# A nanobody against TagF

The surface this nanobody covers on TagF, a bacterial protein associated with type VI secretion, is made mostly of loops and strands, with a small contribution from a helix. It mixes exposed hydrophobic side chains with polar and charged ones. The structures and all effects on binding described here are computed predictions, not measurements.

Target sequence: MKKFQLQFQPEYLNQSKYGSITAPVFFDWGDRQFPELGWSDFPVDIVEWWLNALSKMILENRDEGELSFMDGPHLIRLYRTSDTNFEFVCINRVPDMASIDLIEETEFVRNVDLGVLCSELLKTAQNIVFSCEKRNYQSKELDLLRESIKHFKNIVIN

Starting nanobody: QVQLVESGGGLVQPGGRLRLSCAASGFTFSMYYTQWYRQSPGTERELVAAISFSGRRTDYGDSVKGRFTISRDNAKTTVYLEMNSLKPEDTATYYCSAFRRSSFYWGRGTQVTVSS

Modelled complex:
Amino acid sequence: MKKFQLQFQPEYLNQSKYGSITAPVFFDWGDRQFPELGWSDFPVDIVEWWLNALSKMILENRDEGELSFMDGPHLIRLYRTSDTNFEFVCINRVPDMASIDLIEETEFVRNVDLGVLCSELLKTAQNIVFSCEKRNYQSKELDLLRESIKHFKNIVIN
Amino acid sequence: QVQLVESGGGLVQPGGRLRLSCAASGFTFSMYYTQWYRQSPGTERELVAAISFSGRRTDYGDSVKGRFTISRDNAKTTVYLEMNSLKPEDTATYYCSAFRRSSFYWGRGTQVTVSS
Repeated sequence: MKKFQLQFQPEYLNQSKYGSITAPVFFDWGDRQFPELGWSDFPVDIVEWWLNALSKMILENRDEGELSFMDGPHLIRLYRTSDTNFEFVCINRVPDMASIDLIEETEFVRNVDLGVLCSELLKTAQNIVFSCEKRNYQSKELDLLRESIKHFKNIVIN
Repeated sequence: QVQLVESGGGLVQPGGRLRLSCAASGFTFSMYYTQWYRQSPGTERELVAAISFSGRRTDYGDSVKGRFTISRDNAKTTVYLEMNSLKPEDTATYYCSAFRRSSFYWGRGTQVTVSS
């Protein structure tokens, strides 16, 4: 059984003429992927959000967190189940017509080790930065990602 | 404050066409993921179409596939629904909804009536 991975496919990394950076980025358990295999999104932005969400959870000892995608109605709610383990609730957001609000529909659930999540997230974030630098991409969002990586490393190493 | 404003609804004959617009107004706004829903009296709302922020992903409800086209113009912060070959069963209030990061917004709706 293949371990949990955060996938990033730099061979499809692209920057539009308006500066947005896209590539496939998705969570992978081998038998299942979320949002789906090859899901393309804005890796610089969303991985920066995920680093900050985890940083906050660790520093503030929170039992809950959220990893959101930008280019679709998808998110993961994290629930701490032990000192080292989180439940990943993989969710699609749909409108609730009665309240003009959102309903969260669970697609599936997995358990993930905190250490594995941190290492996968850090590795992926660094690979995104490397891949963007190799292509001489520049953006404010990439600067924010670099800062969030530095902050995250200080939290998980110290 | 961000508002979504639908426009382009009206009365049209069967077989006709209409173009709906959903425009964001207010502060700087990105409509990251945008959907059109519709609702007839006495029924539940149904998904009509959805479009990703990049415009590369589109989805359609089965009843409108091939007749409706969703598109977007991010410079104008506007999403469009081109409706062709309209049928009486397309009569409904059409609503747009949009995400901006973790926030979700609804429009107030625009009426489409298809009758002979």

Numbering runs sequentially along each chain and follows no antibody scheme. In the starting model, the binder's CDR1 lies against target Met70, Gly72 and Pro73, while CDR2 meets Asp71 and the loop from Glu36 to Phe42. CDR3 and nearby framework residues cover target Trp49, Arg93, Pro95 and Leu102. All mutations are in the binder.

## CDR3 and CDR2 against the target's loops

The first design changes serine 102 to aspartate and scores level with the start, which remains the best design so far. The serine only grazes target Glu66 and Arg93. The aspartate puts a negative charge near Glu66, unfavorable in principle but with no evident cost here.

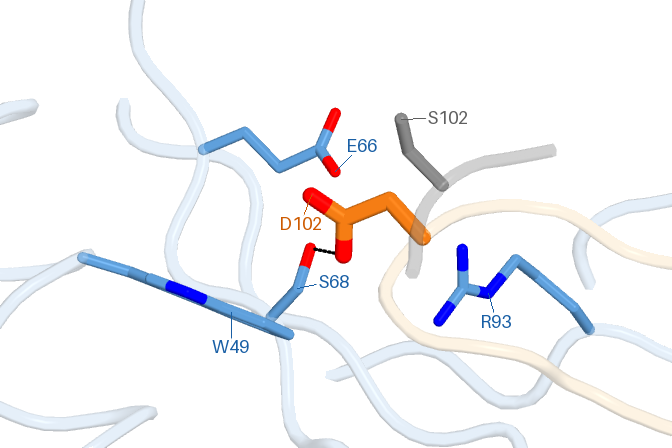
Serine 102 to aspartate near target Glu66 and Arg93, with the old side chain gray, the new one orange and target residues blue. The close-ups each come from a single predicted structure, whose polar contacts are dashed; only those that persist from model to model count as bonds in the text.

Combining arginine 57 to histidine, phenylalanine 99 to tryptophan and serine 102 to aspartate gives a design that scores far above the start, and all three are carried forward. In CDR2, Arg57 had a salt bridge to target Glu36 and lay against Trp39. The compact His57 hydrogen-bonds to Glu36 and the backbone of Gly38 and Ser40, while resting on Trp39 and Ser40. Binder Trp99 covers target Pro73, Arg93 and Leu102 as before, with a larger ring, and Asp102 finds no stable partner. This comparison alone cannot divide the credit.

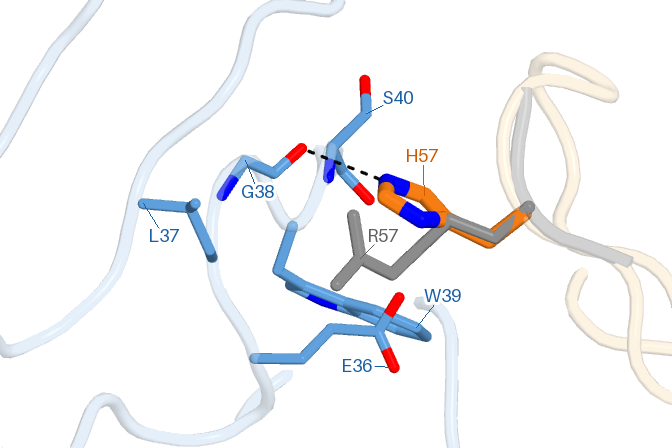
Arginine 57 to histidine beside target Glu36 to Ser40, with the old binder laid onto the new pose.

With serine 54 to glycine, arginine 101 to lysine and phenylalanine 104 to methionine, the design falls far below the best design so far. Previously, binder Arg101 touched target Met70, Phe104 covered Pro95 and Leu102, and Ser54 made only glancing contact. The variant cannot be placed reliably, so its contacts offer no explanation.

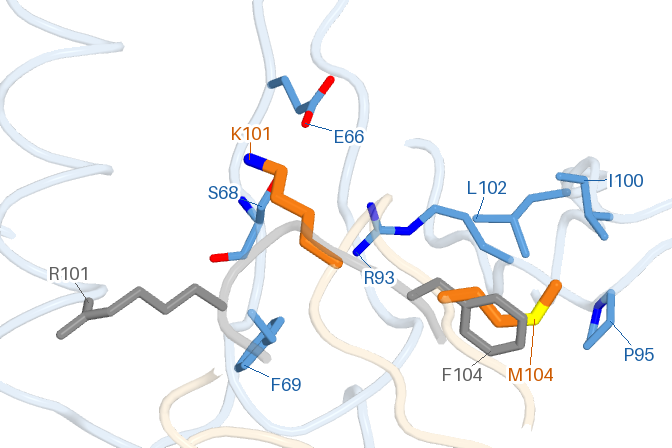
Arginine 101 to lysine and phenylalanine 104 to methionine near target Arg93, Pro95 and Leu102, with the variant laid onto the earlier pose.

Reverting tryptophan 99 to phenylalanine scores below the best design so far. The smaller ring still reaches target Pro73, Arg93 and Leu102 and adds Gly72. Binder Asp102 even gains a salt bridge to Arg93, although Tyr32 loses target Met70. This isolates a benefit of tryptophan, probably because its broader face covers the patch better.

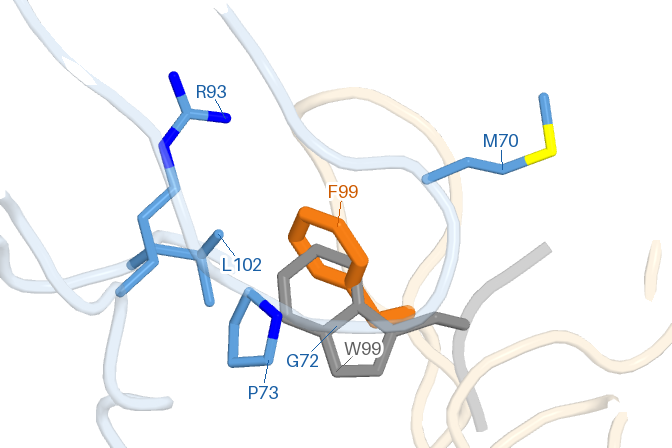
Tryptophan 99 to phenylalanine among target Gly72, Pro73, Arg93 and Leu102.

## CDR1 and CDR2 around target Phe42

Changing methionine 31 to glutamate leaves the design below the best design so far. The methionine had no persistent contact, whereas the glutamate hydrogen-bonds to target Ser20 and lies against Phe42. However, binder Tyr32 loses Phe42 and Met70, and His57 loses its packing on Ser40. Those losses may outweigh the gains.

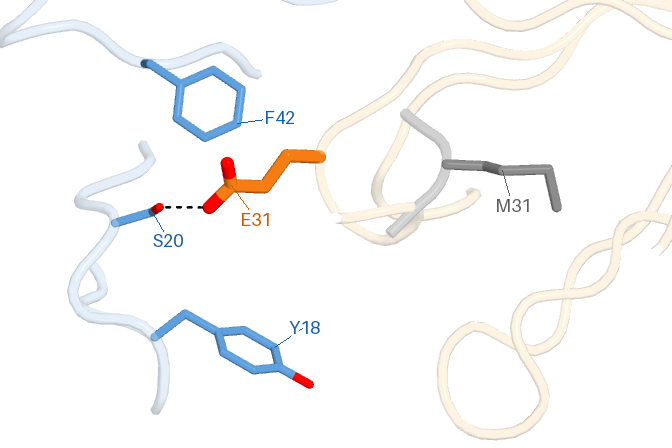
Methionine 31 to glutamate near target Tyr18, Ser20 and Phe42, with the old binder laid onto the new pose.

Methionine 31 to glutamate, now with tyrosine 32 to tryptophan and arginine 56 to valine, scores above the best design so far and replaces it. Glu31 again bonds to target Ser20 and touches Tyr18 and Phe42. Trp32 gives up the tyrosine's contacts with Phe42 and Met70, and Val56 drops the arginine's contact with target Tyr12. Meanwhile, binder Thr28 gains target Tyr18, and Phe53 settles against Ser40 and Asp71. The glutamate apparently needs one or both companion mutations, perhaps to let the loops reseat.

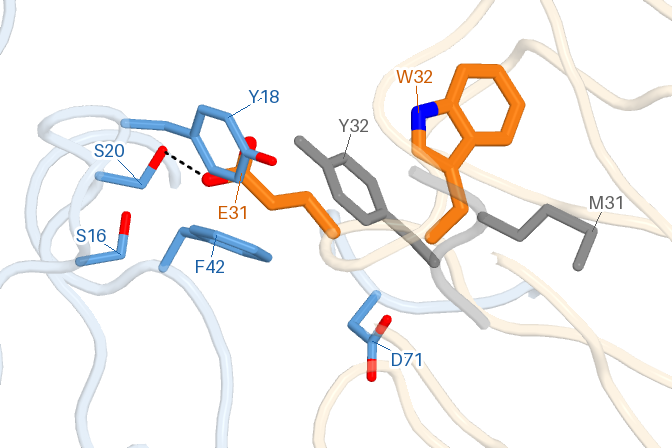
Methionine 31 to glutamate and tyrosine 32 to tryptophan near target Tyr18, Ser20, Phe42 and Asp71, with the old binder laid onto the new pose.

Serine 54 to asparagine, in CDR2, scores above that design and is kept. The serine made no lasting contact, the longer amide just reaches target Ser40, and binder His57 gains packing on Gly38. A closer fit to this loop is plausible, though the contact changes are small.

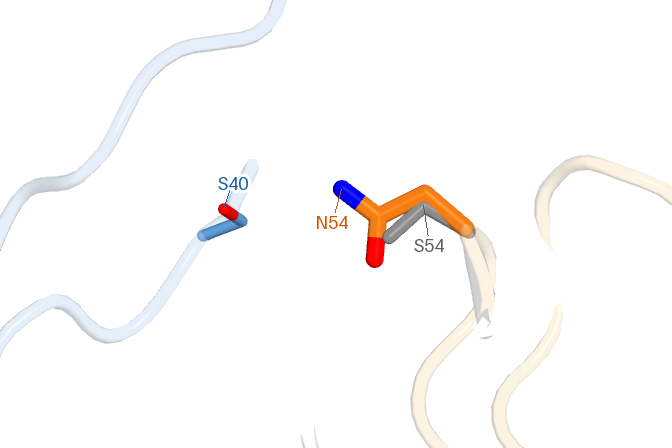
Serine 54 to asparagine beside target Ser40.

## Target Trp49, Tyr18 and Pro95

The design with arginine 101 to leucine scores below the best design so far. Both residues lie against target Trp49 and hydrogen-bond through their backbone to Met70 and Arg93, so the contacts do not explain the drop. Arginine's positive charge may suit the tryptophan ring better.

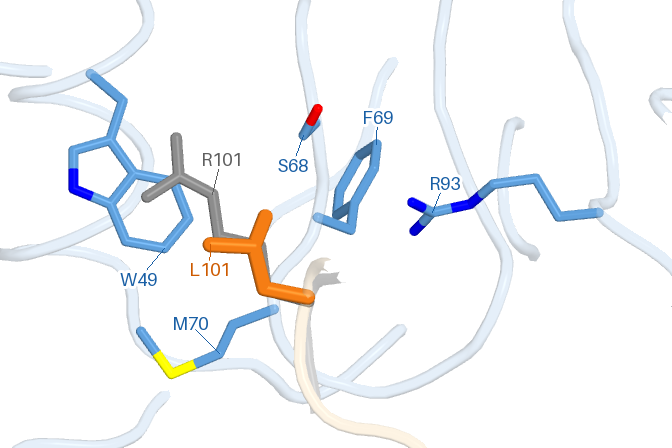
Arginine 101 to leucine near target Trp49, Met70 and Arg93.

Together, threonine 28 to serine, glutamate 31 to methionine and serine 52 to asparagine put the design far below the best design so far. Ser28, lacking threonine's methyl group, loses target Tyr18. Met31 still touches Phe42 but loses the hydrogen bond to Ser20. Asn52 rests on target Trp39, which the serine only brushed. The CDR1 losses are likely culprits, though none is isolated here.

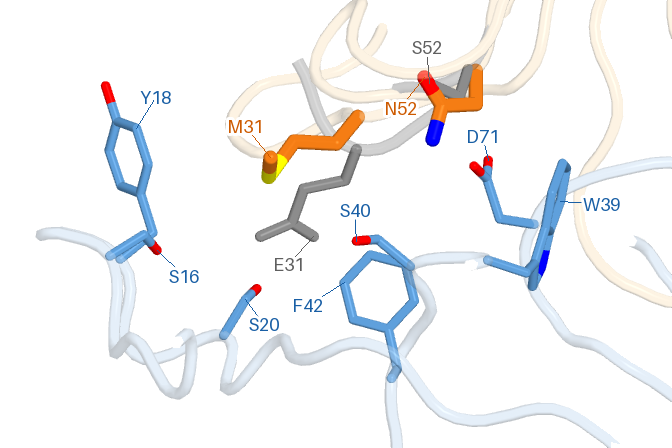
Glutamate 31 to methionine and serine 52 to asparagine near target Ser20, Trp39 and Phe42.

Serine 30 to aspartate, serine 103 to threonine and phenylalanine 104 to leucine lift the design above the best design so far, and all are retained. Position 30 still only skims target Tyr18, and 103 stays out of contact. Leu104 sits on target Pro95, whereas the phenylalanine sat on Leu102. Elsewhere, binder Glu31 gains Tyr18, Asn54 hydrogen-bonds to Ser40, and Asp102 no longer lies close to target Glu66. The benefit may be spread across these adjustments.

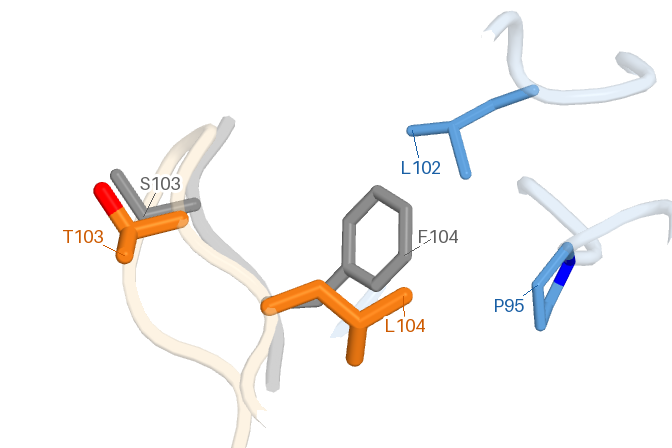
Phenylalanine 104 to leucine and serine 103 to threonine near target Pro95 and Leu102.

A design carrying aspartate 30 to histidine, arginine 100 to tyrosine and leucine 104 to glutamate scores far below the new best design so far. Asp30 was at the edge of target Tyr18, Arg100 lay on Met70 and Leu104 on Pro95. A carboxylate should suit that proline poorly, but with no dependable pose this remains a guess.

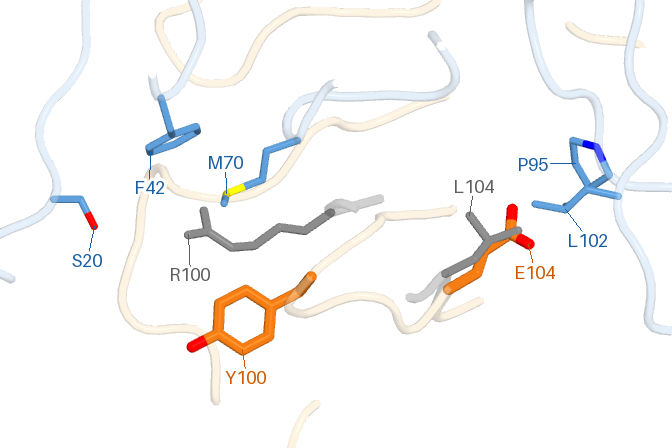
Arginine 100 to tyrosine and leucine 104 to glutamate near target Met70 and Pro95, with the variant laid onto the earlier pose.

## Target Ser20, Asp71 and Arg93

On its own, glutamate 31 to methionine scores far below the best design so far. The glutamate hydrogen-bonds to target Ser16 and Ser20 and lies against Tyr18 and Phe42. Methionine holds none of these, and binder Thr28 loses Tyr18 too. A carboxylate accepts bonds from serine hydroxyls far better than a thioether does, so it probably anchors CDR1 in this background, although it did not help beside Tyr32 and Arg56.

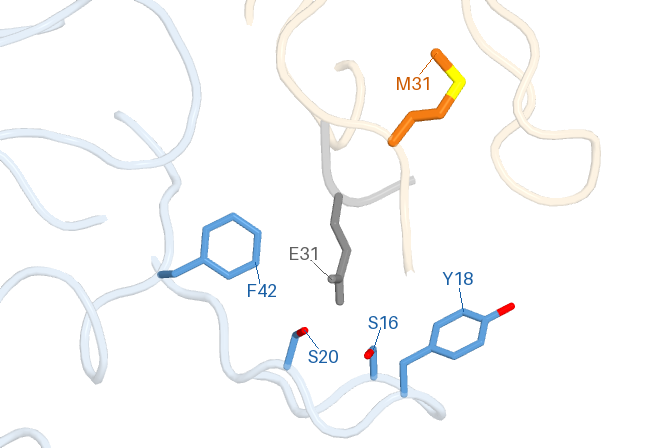
Glutamate 31 to methionine near target Ser16, Tyr18, Ser20 and Phe42.

Phenylalanine 53 to leucine, arginine 100 to asparagine and aspartate 102 to tyrosine yield a design far below the best design so far. They remove a ring that spanned target Thr22, Ser40, Phe42 and Asp71, a side chain resting on Met70, and a salt bridge to Arg93. The predicted placement is too uncertain to tell which matters most.

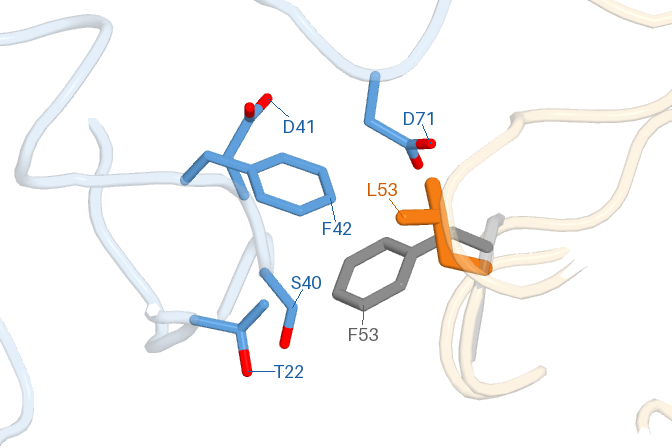
Phenylalanine 53 to leucine near target Thr22, Ser40, Phe42 and Asp71, with the variant laid onto the earlier pose.

After aspartate 30 to valine, tryptophan 99 to valine and arginine 101 to tyrosine, the design scores far below the best design so far. Val30 now packs against target Tyr18, and Tyr101 keeps the arginine's contacts while adding Ser68. Val99, however, retains only Gly72, abandoning Pro73, Arg93, Pro95 and Leu102, and binder Asp102 loses its salt bridge. The result fits the earlier single mutations at 99 and 101, either of which positions could contribute.

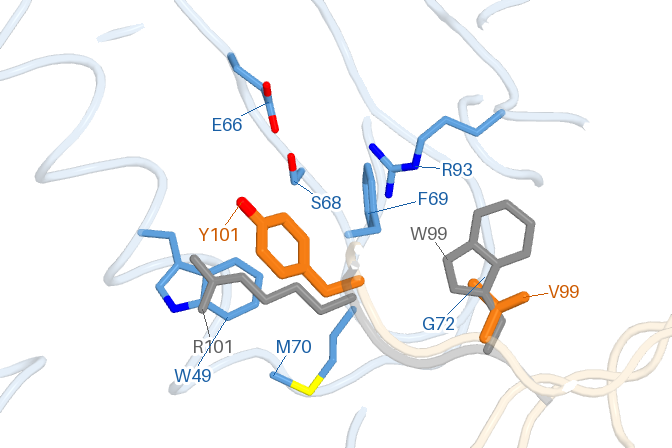
Arginine 101 to tyrosine and tryptophan 99 to valine near target Trp49, Ser68, Gly72 and Arg93.

Glutamate 31 to methionine, asparagine 54 to serine and aspartate 102 to tyrosine also land far below the best design so far. The pose shifts: Met31 leaves the target, Ser54 lacks the asparagine's bond to target Ser40, and Tyr102 trades the Arg93 salt bridge for Trp49. Binder Asp30 and Trp32 pick up bonds to the serines Glu31 held, but Tyr33 and Phe53 lose packing. Losing Glu31 could alone account for a large drop.

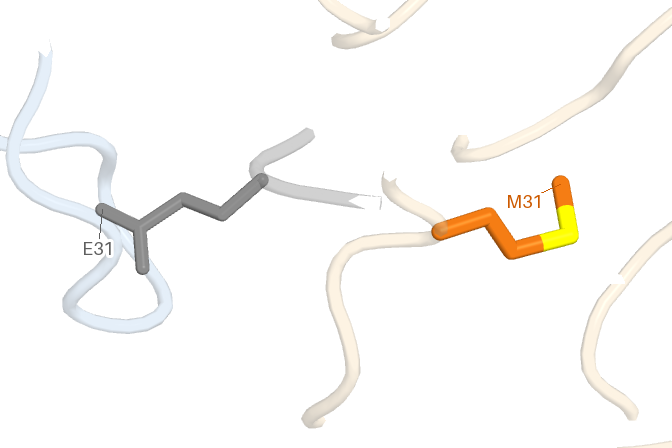
Glutamate 31 to methionine, with the old binder laid onto the new pose and no target residue close enough to draw.

The combination of glutamate 31 to methionine, asparagine 54 to aspartate and leucine 104 to valine scores far below the best design so far. Met31 touches target Ser20 and Phe42 without hydrogen bonding, Asp54 loses the bond to Ser40, and the shorter Val104 no longer reaches Pro95. Binder Asp102 also approaches target Glu66 again. With Glu31 gone, the other mutations cannot be judged separately.

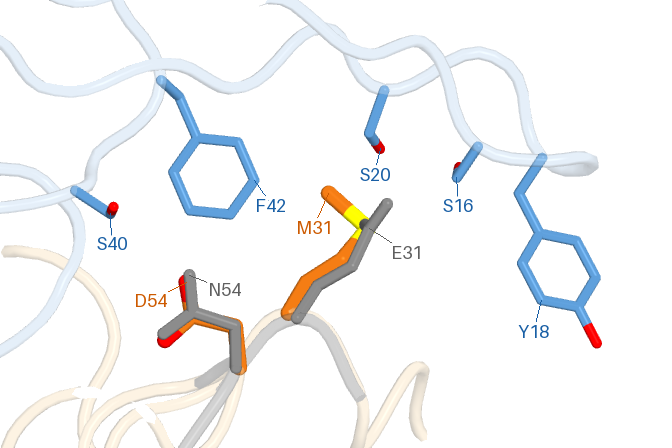
Glutamate 31 to methionine and asparagine 54 to aspartate near target Ser20, Ser40 and Phe42.

## What TagF wants from a binder

The best design overall is the one that introduced Asp30, Thr103 and Leu104. It also carries Glu31, Trp32, Asn54, Val56, His57, Trp99 and Asp102, scores far above the start, and has a confidently predicted interface.

Final nanobody: QVQLVESGGGLVQPGGRLRLSCAASGFTFDEWYTQWYRQSPGTERELVAAISFNGVHTDYGDSVKGRFTISRDNAKTTVYLEMNSLKPEDTATYYCSAWRRDTLYWGRGTQVTVSS

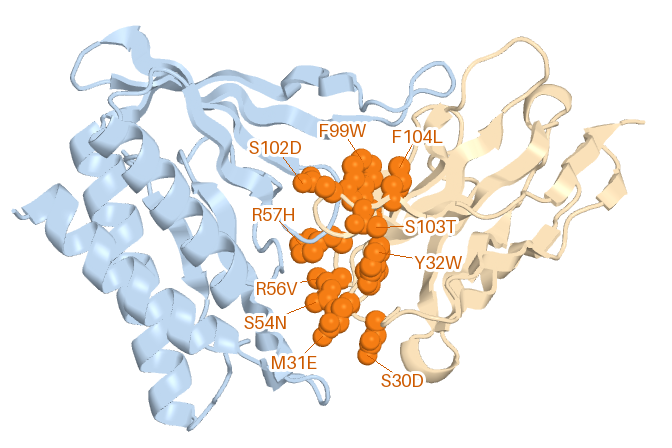
The final complex, with the target pale blue, the binder pale orange and side chains that differ from the start as orange spheres.

Single mutations give the firmest guidance. The predictions favor tryptophan at binder position 99, over target Pro73, Arg93 and Leu102; arginine at 101, against Trp49; and asparagine at 54, beside Ser40. They strongly favor glutamate at 31, facing target Ser16 and Ser20, in a design that also has Trp32 and Val56.

Less directly, they support aromatic binder residues at 33 and 53 around target Asp71, a hydrogen-bonding histidine at 57 by Glu36, and arginine at 100 on Met70. Leucine at 104 suits target Pro95, and aspartate at 102 fits where it can pair with Arg93 and stay clear of Glu66.

The predictions argue against shrinking position 99, replacing Arg101 with a plain hydrophobe, or removing the carboxylate at 31 once the loops are arranged around it. A new contact is favored only if the rest of the interface accommodates it.